# Tuning a nanobody against a bacterial universal stress protein

The target, a bacterial universal stress protein: MIKTILIPTDGSAYSRYAVEYAVDLCAALKADLVLVSVVDVRFDMYDVYSEFHSPVRIEEVIREQMSKALDKQAAEIQGREIKVRKILKVGDVINEILTVVKEEGIDLIVIGTHGRKGVSRFLLGSTTEKLVRSAPCPVLTVRPPEEK

The starting nanobody: QVQLVESGGGPVEAGGSLRLSCAASGRTDDVDIMAWFRQAPGKEREFLSVLFWDVDKASIADSVKGRFTMSRDPAKITVYLQMNGLKPEDTAVYYCAAMEFNGGSGLGRRSGYDDWGQGTQVTVSS

Predicted starting complex, target first:
Amino acid sequence: MIKTILIPTDGSAYSRYAVEYAVDLCAALKADLVLVSVVDVRFDMYDVYSEFHSPVRIEEVIREQMSKALDKQAAEIQGREIKVRKILKVGDVINEILTVVKEEGIDLIVIGTHGRKGVSRFLLGSTTEKLVRSAPCPVLTVRPPEEK
Amino acid sequence: QVQLVESGGGPVEAGGSLRLSCAASGRTDDVDIMAWFRQAPGKEREFLSVLFWDVDKASIADSVKGRFTMSRDPAKITVYLQMNGLKPEDTAVYYCAAMEFNGGSGLGRRSGYDDWGQGTQVTVSS
């Protein structure tokens, strides 16, 4: 039934735990994994454009950095005998993820519950909340491990 | 938890040069972006430069472009700020900062950075 699992990742520690869970799940179900990263080009309103060269050049550097982060995560998975595909998108995070879900026939989304640093483990990040509300397939949320 | 330690600050005459260093330690495997900021007395912290670690590329703020450059030493998990043609208005505490890459949000803002050094004082005399 579940043949293809999508995991959005931005390369952060929260993405890592969710990626690891998705890998374990793919192994157990003999499902394929699609790693997707979205470069959000809406950083224009804060200060970056006034402090950097052309926005196009900084966007290119950001894309390159994200691509290398994806490559690193995929390489960490290679020994698991799971078919892994990497997809890099540029645009609105939610819309681009949902486009991949439709185009790739995704059966399940796995995503972490936390945003960046300092967010309570009991609160959903805004990206996660929006995906849960709008995804056309089941969404499985993963919490980071408790500190020991 | 990444610990950042700046060094290389101090007094310097106008027109002179300094090279600041920032060494990272601790959980450095999550450090994707390092940046330099400065804060003059009574002013807000000002963005100066950012380095994207994995691609070894840096961008410099227009206010110091042509005078400051940023670089790294990957063997030491260290970034540098080379400052040339120093002026009295460059007098400030210089801070190193680090963050995980998150698709580009907050790169030029203090609030985008998770970890900060204690700062190193640069004083440029006329």

The site is mostly helical. The target's Phe52, Ile58, Val61 and Ile62 offer a nonpolar surface, with Asp47 and Glu51 on one side and Glu64, Gln65 and Lys68 on the other. The nanobody covers it with CDR2, CDR3 and some framework residues. Numbering runs sequentially along each chain, without an antibody scheme.

All structures here are models, and every effect on binding is predicted from them rather than measured. Each trial is compared with the reference, the best design up to that point.

## Position 59 and the middle of CDR3

Trial 1 makes the mutation S59M in CDR2, where the binder's serine touches only the target's Phe52. The change is predicted to be helpful, and the variant becomes the reference. Methionine keeps that contact and also reaches the target's Arg57 and Ile58. Its long, nonpolar side chain probably covers surface that serine leaves exposed.

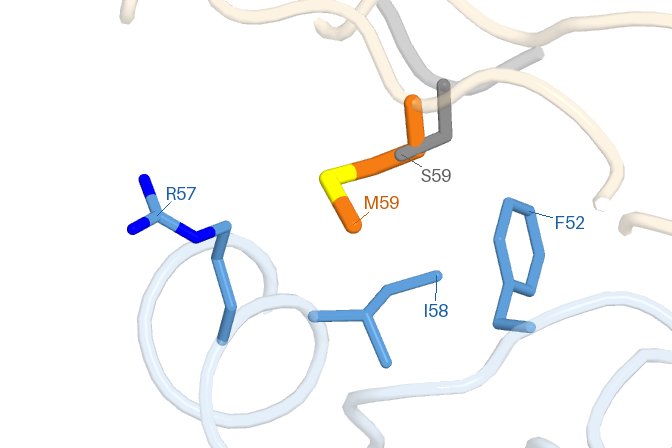
S59M beside the target's Phe52, Arg57 and Ile58, with the old side chain in gray, the new one in orange and target residues in blue. Throughout, dashed lines are the polar contacts of just the one model drawn; the description keeps to bonds found in a majority of the models.

Trial 2 tests G104V, at a CDR3 glycine that grazes the target's Asp44 and Ile62. This variant is predicted to bind worse and is dropped. Valine leans more firmly on both residues, but a backbone hydrogen bond between the binder's Asp62 and the target's Glu51 disappears. A branched residue may restrict the loop or disturb how the nanobody sits.

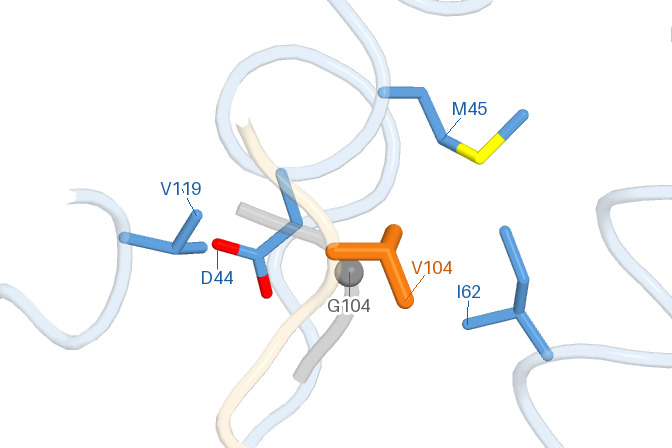
G104V with the target's Asp44, Met45, Ile62 and Val119.

Trial 3 pairs M59S with S105L. The binder's Met59 lies against the target's Phe52, Arg57 and Ile58, while its Ser105 only brushes the target's Asp44. Together the mutations are predicted to be harmful, so the reference stands. Leucine finds the target's Phe43 and Arg121, but Ser59 retains only Phe52. Undoing the earlier gain probably contributes, and leucine's own effect remains unclear.

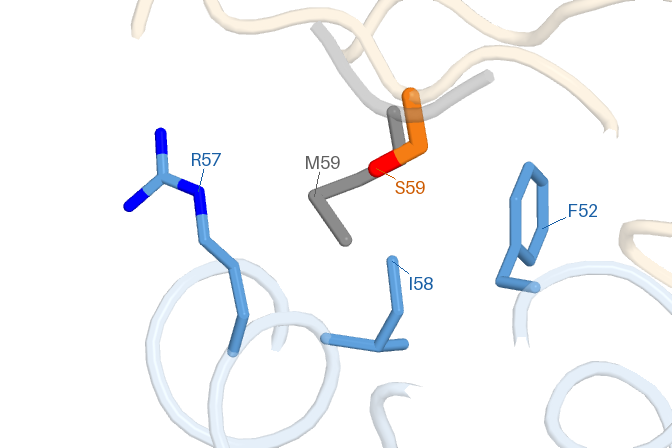
M59S with the target's Phe52, Arg57 and Ile58.

In trial 4, G108V replaces a CDR3 glycine whose backbone forms a hydrogen bond with the target's Asp47. The variant is predicted to bind better and takes over as the reference. The hydrogen bond goes, but valine rests against the target's Asp47, Glu51 and Phe52. There seems to be room here for a compact nonpolar group, which can cover both the aromatic ring and the carbon portions of the acidic residues.

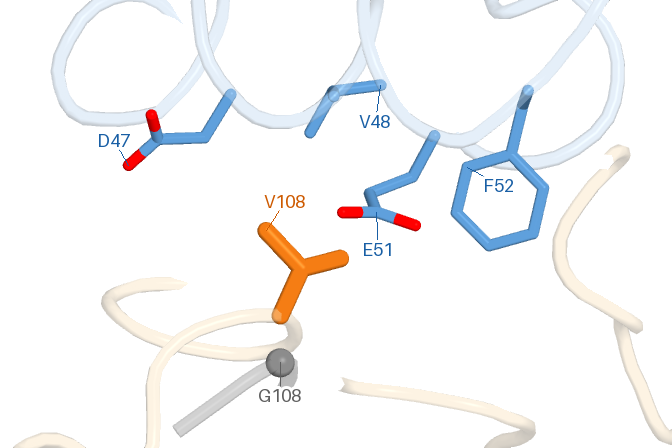
G108V with the target's Asp47, Val48, Glu51 and Phe52.

Trial 5 combines L107A and V108A. The binder's Leu107 contacts the target's Ile62, and Val108 makes the contacts just described. The pair is predicted to be very harmful and is discarded. Both alanines form backbone hydrogen bonds to the target's Asp47, but their side chains give up Ile62 and Phe52. The binder's Asp62 also loses its bonds to the target's Glu51 and His53. Lost nonpolar bulk is a likely cause, though the share of each mutation is unknown.

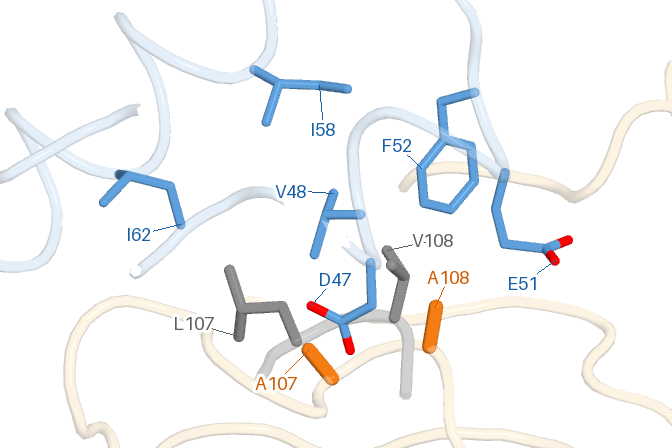
V108A and L107A with the target's Asp47, Val48, Glu51, Phe52, Ile58 and Ile62.

## The flanks of CDR3 and the aromatic residue of CDR2

Trial 6 introduces E100Q. The binder's glutamate touches the target's Ser12 and Ala13 and hydrogen-bonds to the Ala13 backbone. The swap is predicted to be harmless but no real gain, so Glu100 stays. Glutamine preserves those interactions, adds the target's Tyr14 and bonds through its backbone to the target's Arg116. The negative charge appears dispensable when length and hydrogen bonding are retained.

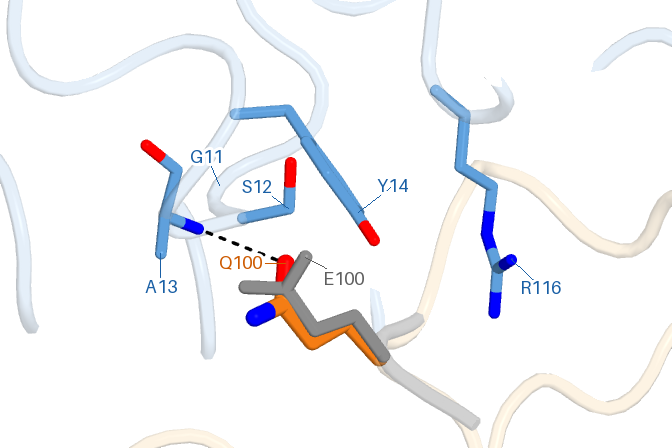
E100Q with the target's Gly11, Ser12, Ala13, Tyr14 and Arg116.

Trial 7 makes Y113E, at a CDR3 tyrosine with no consistent target contact. The variant is predicted to bind far worse and is set aside. The model no longer places the nanobody on the target with confidence, which direct contacts cannot explain. The tyrosine may support the shape of CDR3 from within the nanobody.

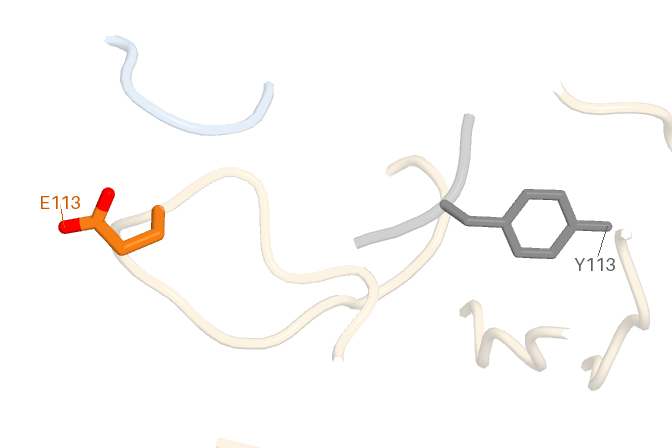
Y113E laid onto the reference pose, with no target residue near enough to draw.

Trial 8 turns to F52Y. The binder's Phe52, in CDR2, sits against the target's Ile58, Val61, Ile62 and Gln65. Adding the hydroxyl is predicted to be harmful, and phenylalanine is kept. Tyrosine holds all of these except Ile58, while the binder's Met59 trades the target's Arg57 for Val61 and its Glu100 loses the bond to the target's Ala13. A polar tip may fit poorly on this largely nonpolar patch.

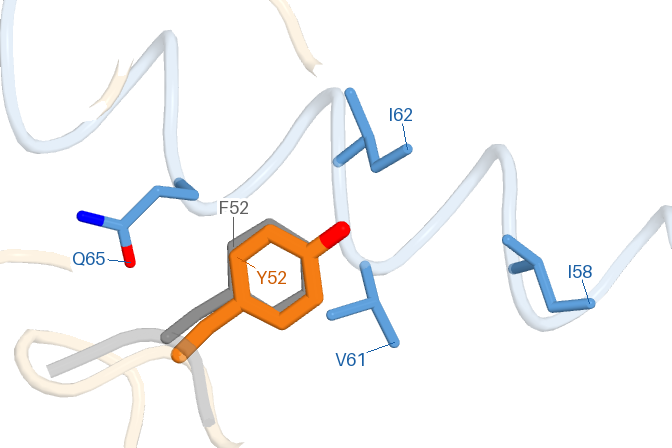
F52Y with the target's Ile58, Val61, Ile62 and Gln65.

Trial 9 joins R109A to Y113Q. The binder's Arg109 forms a salt bridge with the target's Asp47, whereas Tyr113 makes no lasting contact. Binding is predicted to be much worse, and neither mutation is kept. Neither new residue engages the target, and the nanobody settles differently: CDR1 gains contacts while CDR2 loses some. The missing salt bridge may matter, but trial 7 suggests that removing the tyrosine could suffice.

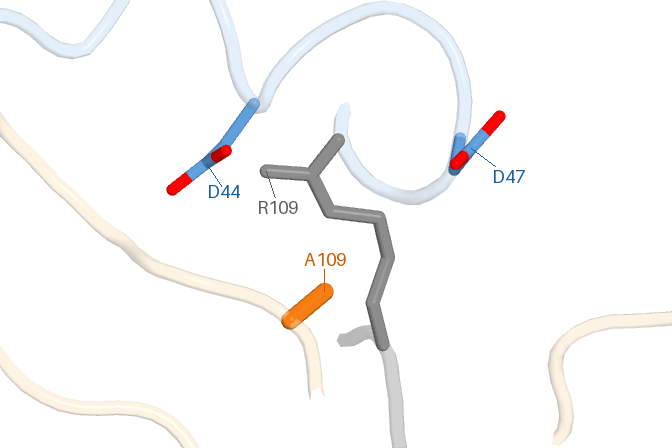
R109A with the target's Asp44 and Asp47.

Trial 10 tries F52H with G112L. The binder's Phe52 covers the target's Ile58, Val61, Ile62 and Gln65, and its Gly112 has no regular target partner. This combination is predicted to be very harmful, leaving the reference unchanged. No reliable binding arrangement emerges. Histidine may be too polar for the patch, or leucine may distort CDR3, and the trial cannot separate the two.

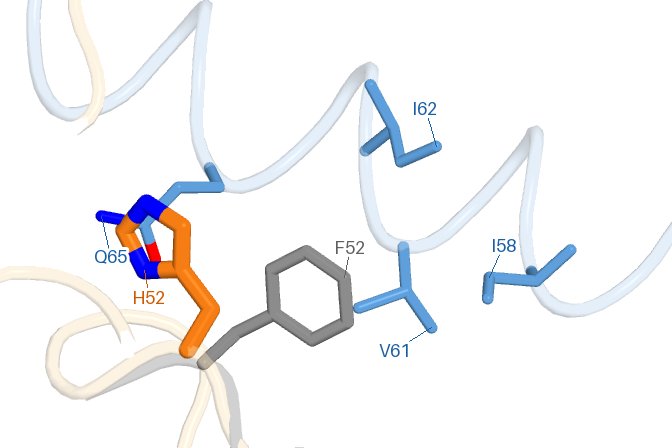
F52H laid onto the reference pose, with the target's Ile58, Val61, Ile62 and Gln65.

Trial 11 combines E100N and S105T. The binder's Glu100 contacts the target's Ser12 and bonds to the Ala13 backbone, and its Ser105 skims the target's Asp44. The variant is predicted to bind far worse and is not retained. Asparagine scarcely reaches Ser12, threonine meets the target's Ile111, and the nanobody moves. Since glutamine is tolerated at position 100, asparagine may simply be too short, although threonine could also be reshaping the loop.

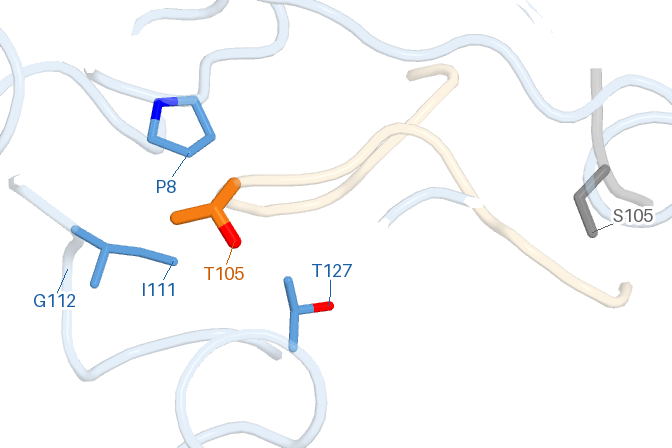
S105T, with the old binder laid onto the new pose, near the target's Pro8, Ile111, Gly112 and Thr127.

## CDR1 and CDR2

Trial 12 makes D32N and M59I. The binder's Asp32, in CDR1, lightly touches the target's Gln65, and its Met59 contacts the target's Phe52, Arg57 and Ile58. The pair is predicted to be helpful, and both enter the reference. Each new residue keeps its predecessor's partners, and the binder's Phe52 even loses the target's Ile58. The contacts therefore explain neither the gain nor which mutation supplies it.

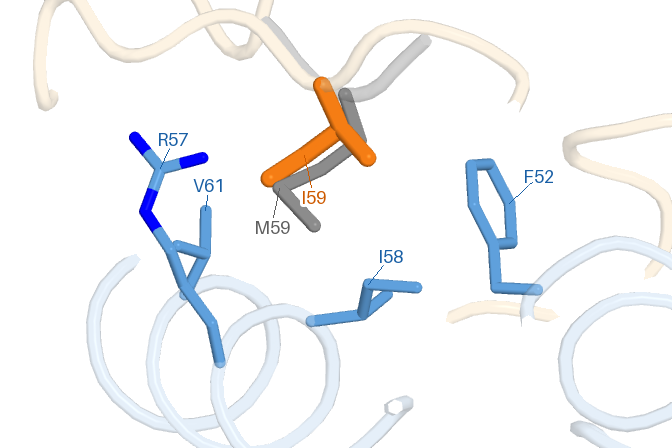
M59I with the target's Phe52, Arg57, Ile58 and Val61.

In trial 13, D54I replaces a CDR2 aspartate that hydrogen-bonds to the target's Gln65 through both side chain and backbone. This variant is predicted to bind better and becomes the reference. Isoleucine keeps the backbone bond and lies along the target's Gln65, Lys68 and Ala69. The nanobody repositions, and the backbones of its Asn32 and Val55 now bond to Gln65 too. Nonpolar contact with the helix and these added bonds probably outweigh the lost side-chain bond.

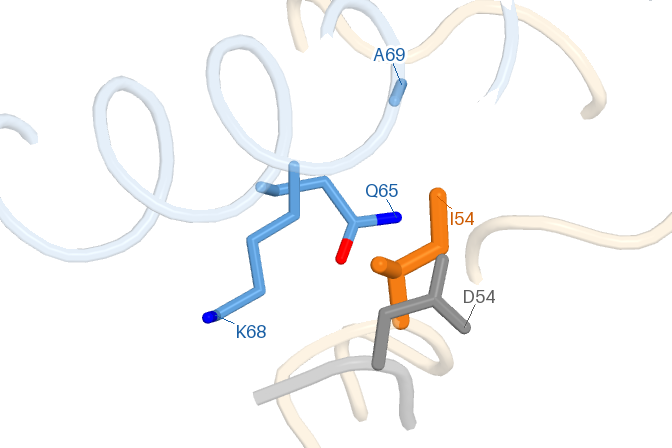
D54I with the target's Gln65, Lys68 and Ala69.

Trial 14 tests F52I with K57P. The binder's Phe52 now contacts the target's Val61, Ile62 and Gln65. Its Lys57 touches the target's Val61 and forms a salt bridge with Glu64, though it lies near the like-charged Arg57. The two mutations are predicted to be very harmful and are dropped. The model finds no dependable placement for the nanobody. Losing the ring, losing the salt bridge and constraining CDR2 with proline could each contribute.

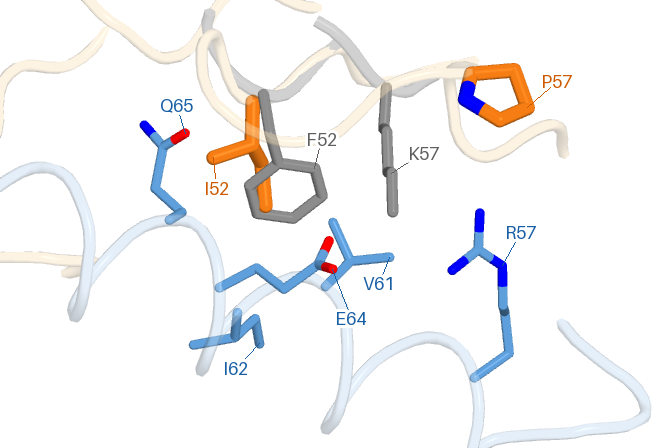
F52I and K57P laid onto the reference pose, with the target's Arg57, Val61, Ile62, Glu64 and Gln65.

Trial 15 pairs D29E with I59M. The binder's Asp29, in CDR1, has no stable target contact, and its Ile59 touches the target's Phe52, Ile58 and Val61. Binding is predicted to be better, and both mutations are kept. Glutamate reaches the target's Ala13 and forms a salt bridge with Arg16, while methionine exchanges Val61 for Arg57. Glutamate's extra length plausibly brings its charge within range, but its effect is not isolated from that of methionine.

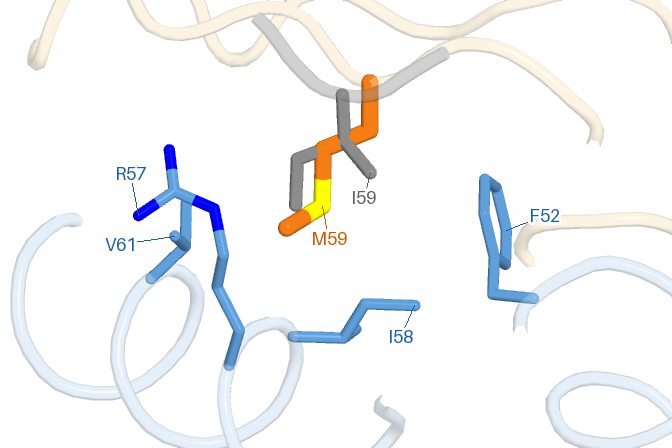
I59M with the target's Phe52, Arg57, Ile58 and Val61.

## The whole interface

The design from trial 15 is the best overall. It carries D29E, D32N, D54I, S59M and G108V, has a confidently modelled interface and is predicted to bind far better than the start.

Its sequence: QVQLVESGGGPVEAGGSLRLSCAASGRTEDVNIMAWFRQAPGKEREFLSVLFWIVDKAMIADSVKGRFTMSRDPAKITVYLQMNGLKPEDTAVYYCAAMEFNGGSGLVRRSGYDDWGQGTQVTVSS

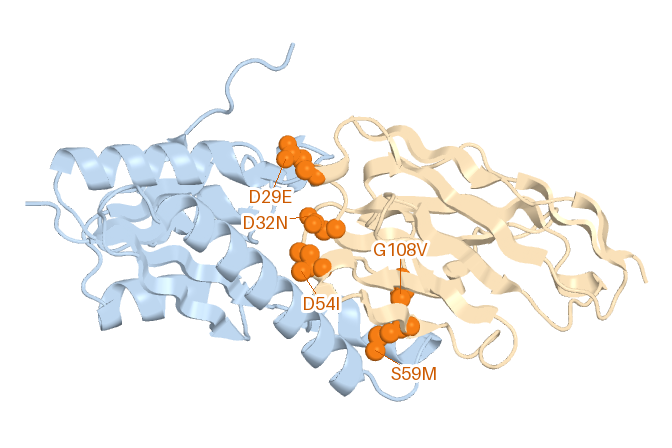
The final complex, with the target in pale blue, the binder in pale orange and side chains that differ from the start as orange spheres.

The predictions favor a binder that covers this target's nonpolar surface with well-fitted side chains. That means phenylalanine at binder position 52 against the target's Val61 and Ile62, methionine or isoleucine at 59 and valine at 108 around the target's Phe52, and isoleucine at 54 along the helix bearing Gln65.

Polar contacts surround this core. The favored design offers backbone hydrogen bonds to the target's Gln65 and pairs its Glu29, Lys57 and Arg109 with the target's Arg16, Glu64 and Asp47, respectively, although none of these salt bridges is tested alone. Binder position 100 accepts glutamate or glutamine.

In the binder, the predictions argue against tyrosine at 52, valine at 104 and trimming 107 and 108 together to alanine. They also favor keeping Tyr113, which appears to matter even without a direct hold on the target.